Scientist: The target is an NTPase domain-containing DNA polymerase III alpha subunit protein from Prevotellaceae, possibly just one domain of it.

Target sequence: MERTKRRKAELAKRTKDESLQFQVEWGIHNLGLELTDEMRTRIDDELRLLLNLGLADNLLTLKAIVDGARQDLEAVPEPFKGNLAGSIVAYCLGITTGNPLEKNLLKPVDEYALPLQLTLYYDNAVRNRVVDWIKAHGYQEVKTRLSQPILKMDKMVVEFKRVVK

Starting 70-residue minibinder: MSREERERDERQARVLLKLAREVISRFIKDPELKRELKREMREIIEAGGGLDLEAVRRFSGKLVAKINIQ

A model of the two together, with the target as the first chain:
């Protein structure tokens, strides 16, 4: 019984890790990126770091939320803030927009200080619908202090803010 | 559409199909679902006029996302 549960948990983790790897590769090709050897190495190094930190499930959850809001609400977040904002992996997943290497951005994920943080800005007309979408699809919503919705995951905290005109 | 753009689109579509085949092979366990997905993929490939990149994107993206549903 205990050995079977441990084996099942190990397989589930490998499946999540493999899924993240496949989704990053899919994202590279979906974005039409033509990678130099240096760019490929940087993506691989960052991906290895994120996998070692155990972030696959959190990243895939965040991807599903961003993709769902994009598909169902035509909601695209920008600008980005936080230590994940400069992540090439997040860009490949479609969580963030704008290739970090092109903007000479700046801060790759280089920090082991968990939880990782990301702020997603949505247009004033759309942000509340994104939050409602998240609730309707069963993703965890945490209480906000100061009237800001926050999604708190095991190793990641995401804020959903409005773009101020 | 330039020759470079068509070649890039075709290269992109072929890689995305390769990933879709791998997902079906490795992660789809239900034989009936696997058969249905292979049929859908074949229809995209055989639709004449060359590979439709947007159809391939939709199909492959749907499949890759299914890896998360465990």
């Amino acid at each position: 019984m205990e050995r079977t549960k441990r084996r099942k948990a190990e397989l589930a983790k490998r499946t999540k890790d493999e899924s993240l790897q496949f989704q990053v590769e899919w994202g590279i090709h979906n974005l039409g990126l033509e990678l130099t050897d240096e760019m490929r190495t940087r993506i691989d190094d960052e991906l290895r770091l994120l996998l070692n930190l155990g972030l696959a499930d959190n990243l895939l959850t965040l991807k599903a939320i961003v993709d769902g809001a994009r598909q169902d609400l035509e909601a695209v977040p920008e600008p980005f803030k936080g230590n994940l904002a400069g992540s090439i992996v997040a860009y490949c997943l479609g969580i963030t927009t704008g290739n970090p290497l092109e903007k000479n951005l700046l801060k790759p994920v280089d920090e082991y200080a968990l939880p990782l943080q990301l702020t997603l800005y949505y247009d004033n007309a759309v942000r509340n619908r994104v939050v409602d979408w998240i609730k309707a699809h069963g993703y965890q919503e945490v209480k906000t202090r100061l009237s800001q919705p926050i999604l708190k995951m095991d190793k990641m905290v995401v804020e959903f803010k409005r773009v101020v005109k | 559409m330039s020759r470079e753009e068509r070649e890039r689109d075709e290269r992109q579509a072929r890689v995305l199909l390769k990933l879709a085949r791998e997902v079906i092979s490795r992660f789809i366990k239900d034989p009936e679902l696997k058969r249905e997905l292979k049929r859908e993929m074949r229809e995209i490939i055989e639709a004449g006029g060359g590979l439709d990149l947007e159809a391939v994107r939709r199909f492959s993206g749907k499949l890759v996302a299914k890896i998360n549903i465990q």

Where do they meet?

Colleague: Binder helices 1 and 3 lie against a target helix bearing Glu18, Phe22, Trp26, His29 and Asn30. All structures and outcomes here are computed, with no experimental confirmation. Each variant is compared with the baseline, the best design so far.

Scientist: Before I order Ala65Trp, does it hurt binding?

Colleague: Yes, predicted binding suffers badly. Ala65, on helix 3, only grazes target Gln23, and with tryptophan the binder has no reliable placement. The large ring may not fit.

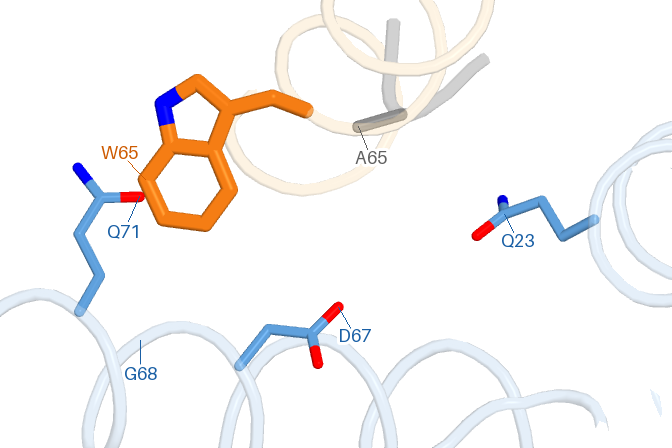
Ala65Trp, with the old side chain gray, the new one orange, and target Gln23, Asp67, Gly68 and Gln71 blue. Throughout, dashed lines are the polar contacts of just the one model drawn; the text follows the consensus of the predictions, so the two can differ.

Scientist: Val64Asn: keep or toss?

Colleague: Toss; modelled binding is far worse. Val64 rests against target Phe22, Gln23 and Trp26. Asparagine leaves the docking uncertain, probably because a polar amide suits those aromatic rings poorly.

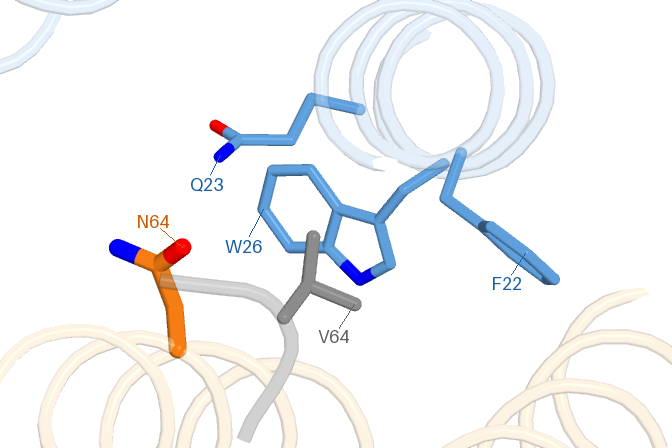
Val64Asn overlaid on the earlier pose, with target Phe22, Gln23 and Trp26.

Scientist: Would Ser60Asn make the binder better or worse?

Colleague: Much worse, by prediction. Ser60, on helix 3, hydrogen-bonds to target Trp26. Asparagine is also polar, yet no dependable complex emerges, suggesting that size or geometry matters.

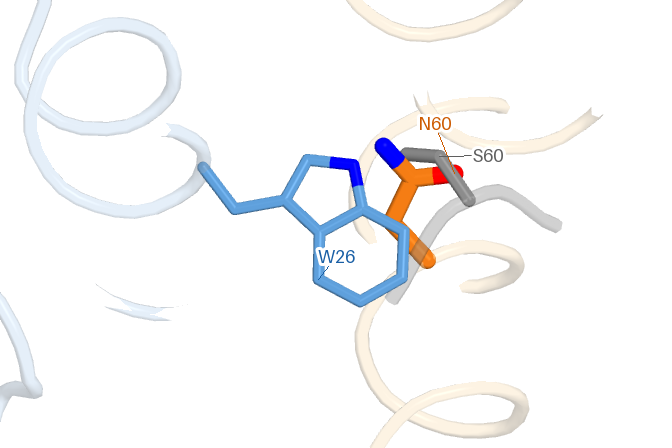
Ser60Asn beside target Trp26.

Scientist: I'm curious whether Arg26Phe holds the target more firmly.

Colleague: No, far less firmly in the model, with no settled arrangement. Arg26, on helix 1, forms a salt bridge with target Glu18 and touches Phe22. Phenylalanine cannot supply that charge pairing, a likely cause.

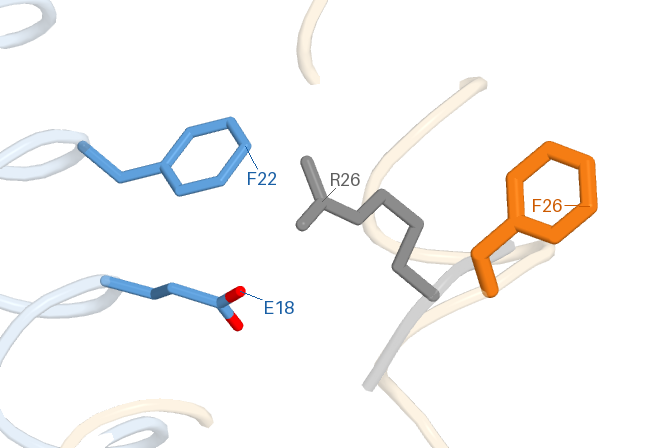
Arg26Phe overlaid on the earlier pose, with target Glu18 and Phe22.

Scientist: Which way does Gln12Arg shift affinity?

Colleague: Neither; predicted affinity is about the same, so glutamine stays. From helix 1, both residues hydrogen-bond to the backbone of target His29 and Asn30, which may explain the tie. Arginine leans on target Gly32 instead of His29.

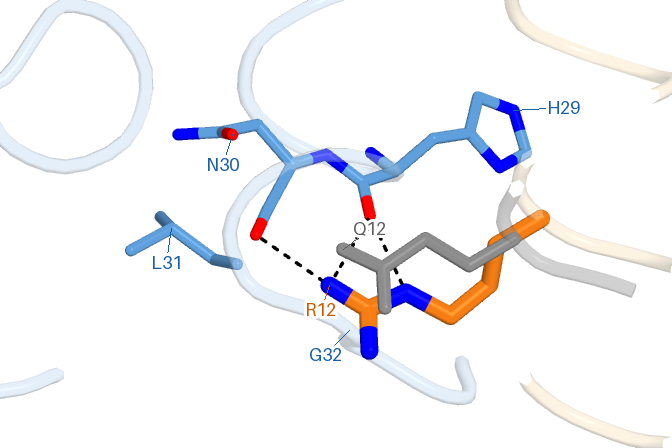
Gln12Arg with target His29, Asn30 and Gly32.

Scientist: Does Leu16Ile hurt binding?

Colleague: Yes, the predicted loss is large. Leu16, on helix 1, nestles against target Trp26 and His29. Isoleucine is similarly hydrophobic but gives no convincing fit, perhaps because it branches closer to the backbone.

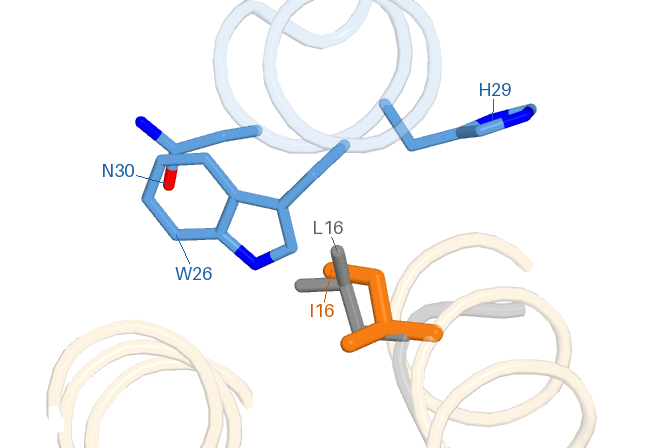
Leu16Ile overlaid on the earlier pose, with target Trp26, His29 and Asn30.

Scientist: Keep or toss Phe27Ile?

Colleague: Toss; predicted binding worsens. This loop residue moves from target Glu18 and Phe22 to Thr15 and Ser19. The binder shifts, and despite new packing elsewhere, its Gln12 loses the backbone hydrogen bonds. The ring may help set the orientation.

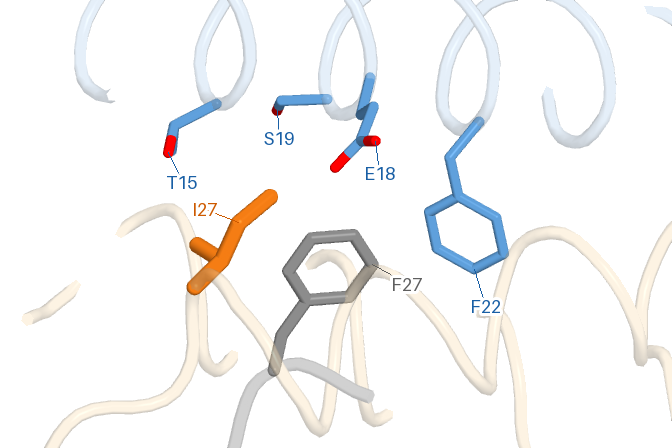
Phe27Ile with target Thr15, Glu18, Ser19 and Phe22.

Scientist: Would Arg57Met be better or worse?

Colleague: Far worse, as computed, and the placement becomes doubtful. Arg57, on helix 3, hydrogen-bonds to the backbone and side chain of target Asn30. Methionine cannot donate such bonds and lacks the positive charge; either could matter.

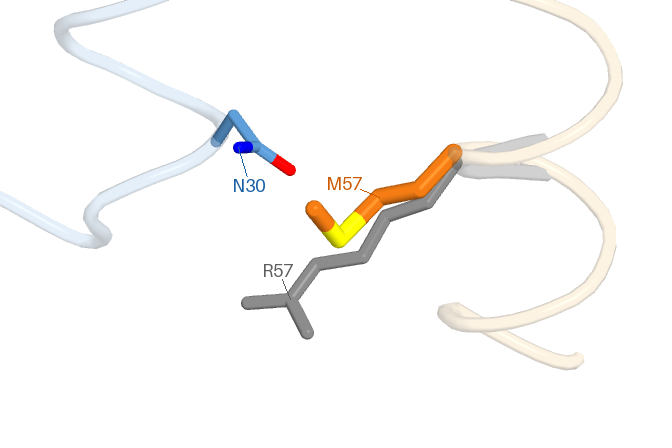
Arg57Met overlaid on the earlier pose, with target Asn30.

Scientist: Does Leu19Lys give a firmer hold than the baseline?

Colleague: No, a much weaker one is expected, with no clear docking. Leu19, on helix 1, covers target Phe22, Glu25 and Trp26. Burying a charge there probably costs more than any pairing with the glutamate repays.

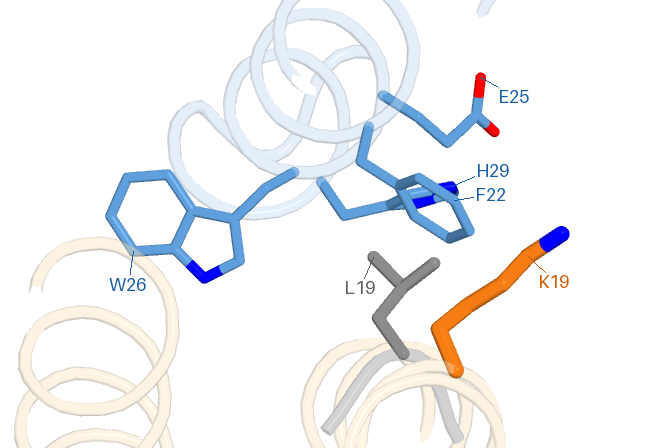
Leu19Lys overlaid on the earlier pose, with target Phe22, Glu25 and Trp26.

Scientist: Predict how Arg26Glu moves affinity.

Colleague: Sharply downward, and the modelled complex is unreliable. The arginine that pairs with target Glu18 becomes an acid, plausibly turning attraction into repulsion.

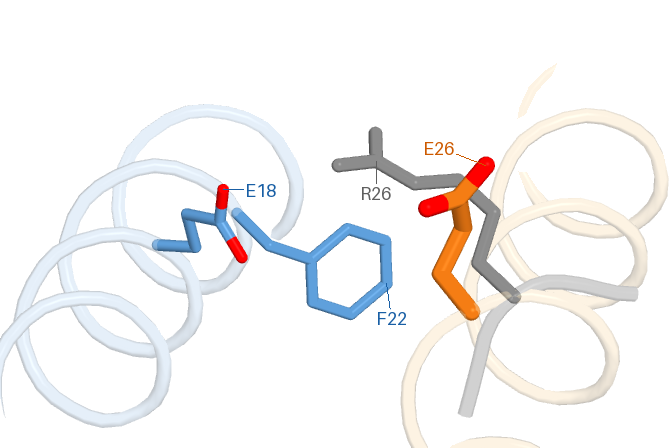
Arg26Glu with target Glu18 and Phe22.

Scientist: Before Leu16Glu goes on the order sheet, does it hurt?

Colleague: Yes, predicted binding suffers greatly, and the interface is unresolved. Glutamate probably cannot replace leucine's nonpolar contact with target Trp26 and His29. Together with isoleucine, this suggests both shape and chemistry count.

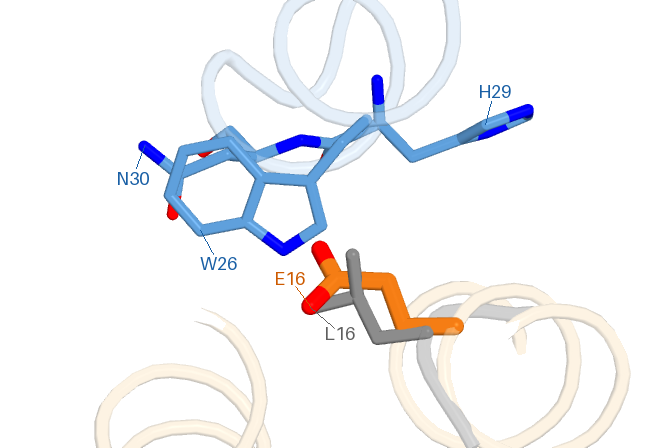
Leu16Glu overlaid on the earlier pose, with target Trp26, His29 and Asn30.

Scientist: Is Ser60Leu one to keep?

Colleague: No; computed binding is far poorer, without a trustworthy fit. Leucine cannot make serine's hydrogen bond to target Trp26 and, like asparagine, may crowd the ring.

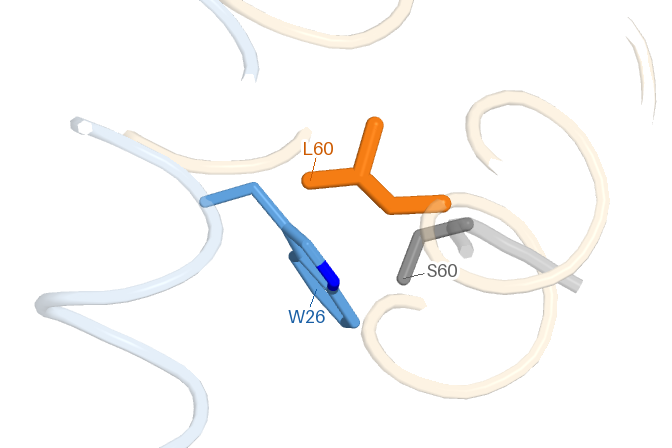
Ser60Leu beside target Trp26.

Scientist: Hypothetically, is Gln12Thr better or worse?

Colleague: Much worse in the prediction, with the binder's position uncertain. Threonine is probably too short to reach the backbone of target His29 and Asn30, as glutamine and arginine do.

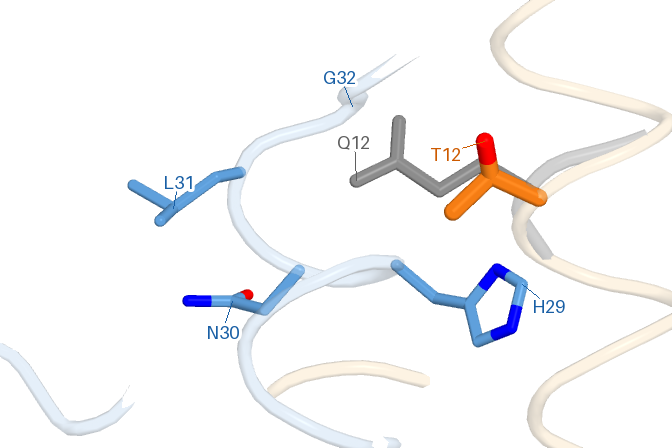
Gln12Thr overlaid on the earlier pose, with target His29 and Asn30.

Scientist: I wonder whether Arg57Lys binds more firmly.

Colleague: Yes, it is predicted to, and it becomes the baseline. Lysine gives up the hydrogen bonds and merely brushes target Trp26 and Asn30. Binder Leu16, Leu19 and Val23 gain contacts with target Asn30, His29 and Phe22 respectively, while some other packing is lost. Given the methionine result, charge may matter more than those bonds.

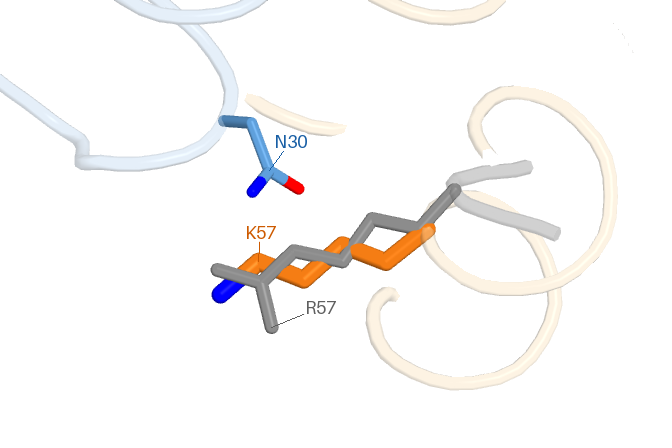
Arg57Lys beside target Asn30.

Scientist: With Lys57 in place, which way does Gln12Arg shift affinity?

Colleague: Steeply downward, by prediction. Arginine keeps the backbone hydrogen bonds and touches target Gly32, but binder Leu16 and Leu19 lose their new contacts. That may be why a previously neutral substitution is now costly.

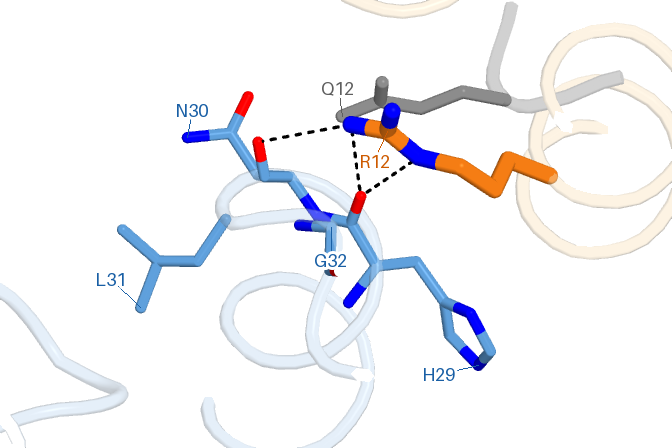
Gln12Arg with target His29, Asn30, Leu31 and Gly32.

Scientist: Would ordering Phe27Arg cost me binding?

Colleague: Yes, a great deal in the model, which finds no secure placement. Phe27 only skims target Phe22 in this baseline, so its contacts don't explain the size of the loss.

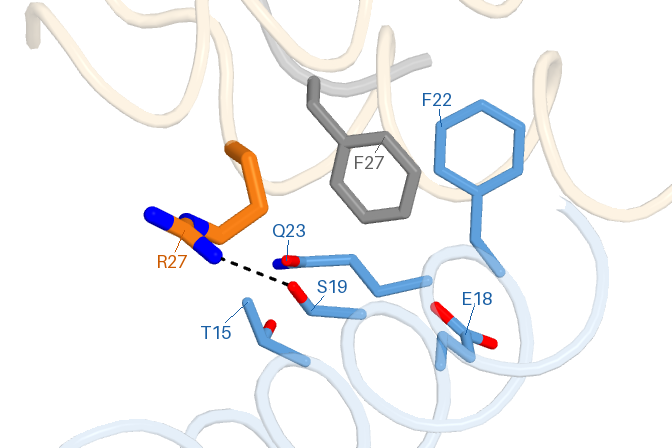
Phe27Arg with target Thr15, Glu18, Ser19 and Phe22.

Scientist: Leu63Val: keep or toss?

Colleague: Keep; predicted binding improves, and Val63 joins the baseline. Neither residue at this helix 3 position consistently touches the target, and binder Ser60 and Asn68 actually lose contacts, so the interface offers no explanation.

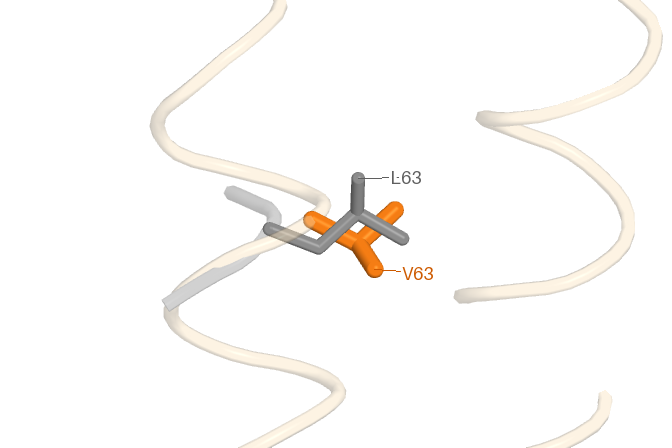
Leu63Val, with no target residue near enough to draw.

Scientist: Would Val23Met make the binder better or worse?

Colleague: Far better, as modelled, so it is carried forward. Val23, on helix 1, touches target Phe22, while methionine also reaches Trp26. Its long, flexible side chain probably fills space beside both rings. Binder Arg26 regains its salt bridge to target Glu18 and its contact with Phe22, and binder Phe27 meets target Thr15, though binder Gln12 loses its bond to target Asn30.

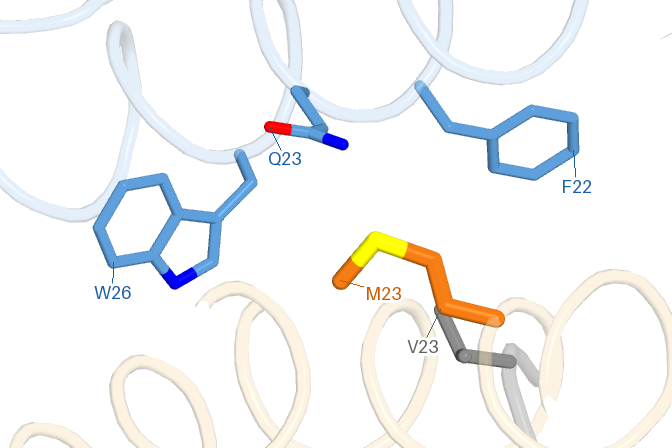
Val23Met with target Phe22, Gln23 and Trp26.

Scientist: Which design is best overall?

Colleague: The one combining Arg57Lys, Leu63Val and Val23Met. It ranks far above the start, with a confidently predicted interface.

Final sequence: MSREERERDERQARVLLKLAREMISRFIKDPELKRELKREMREIIEAGGGLDLEAVKRFSGKVVAKINIQ

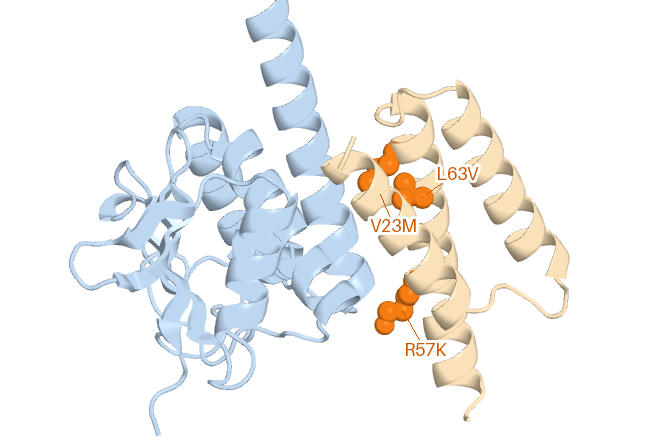
The final complex, with the target pale blue, the binder pale orange, and side chains that differ from the start as orange spheres.

Scientist: So what does this target want from a binder?

Colleague: The predictions favor well-fitted nonpolar side chains along target Phe22, Trp26 and His29, supplied by binder Leu16, Leu19, Met23 and Val64, with aromatic Phe27 in the loop. Around that core, they favor binder Arg26 pairing with target Glu18, a small Ser60 hydrogen-bonding to target Trp26, Gln12 reaching the backbone of target His29, and a positive Lys57 beside target Asn30. Away from the interface, they prefer valine to leucine at binder position 63.

In the binder, they argue against charged or polar residues at 16, 19 and 64, extra bulk at 60 and 65, removing the positive charge at 26 or 57, and replacing the ring at 27. Even isoleucine for leucine at 16 is disfavored, and a substitution tolerated on one baseline, like Gln12Arg, needs checking again on the next.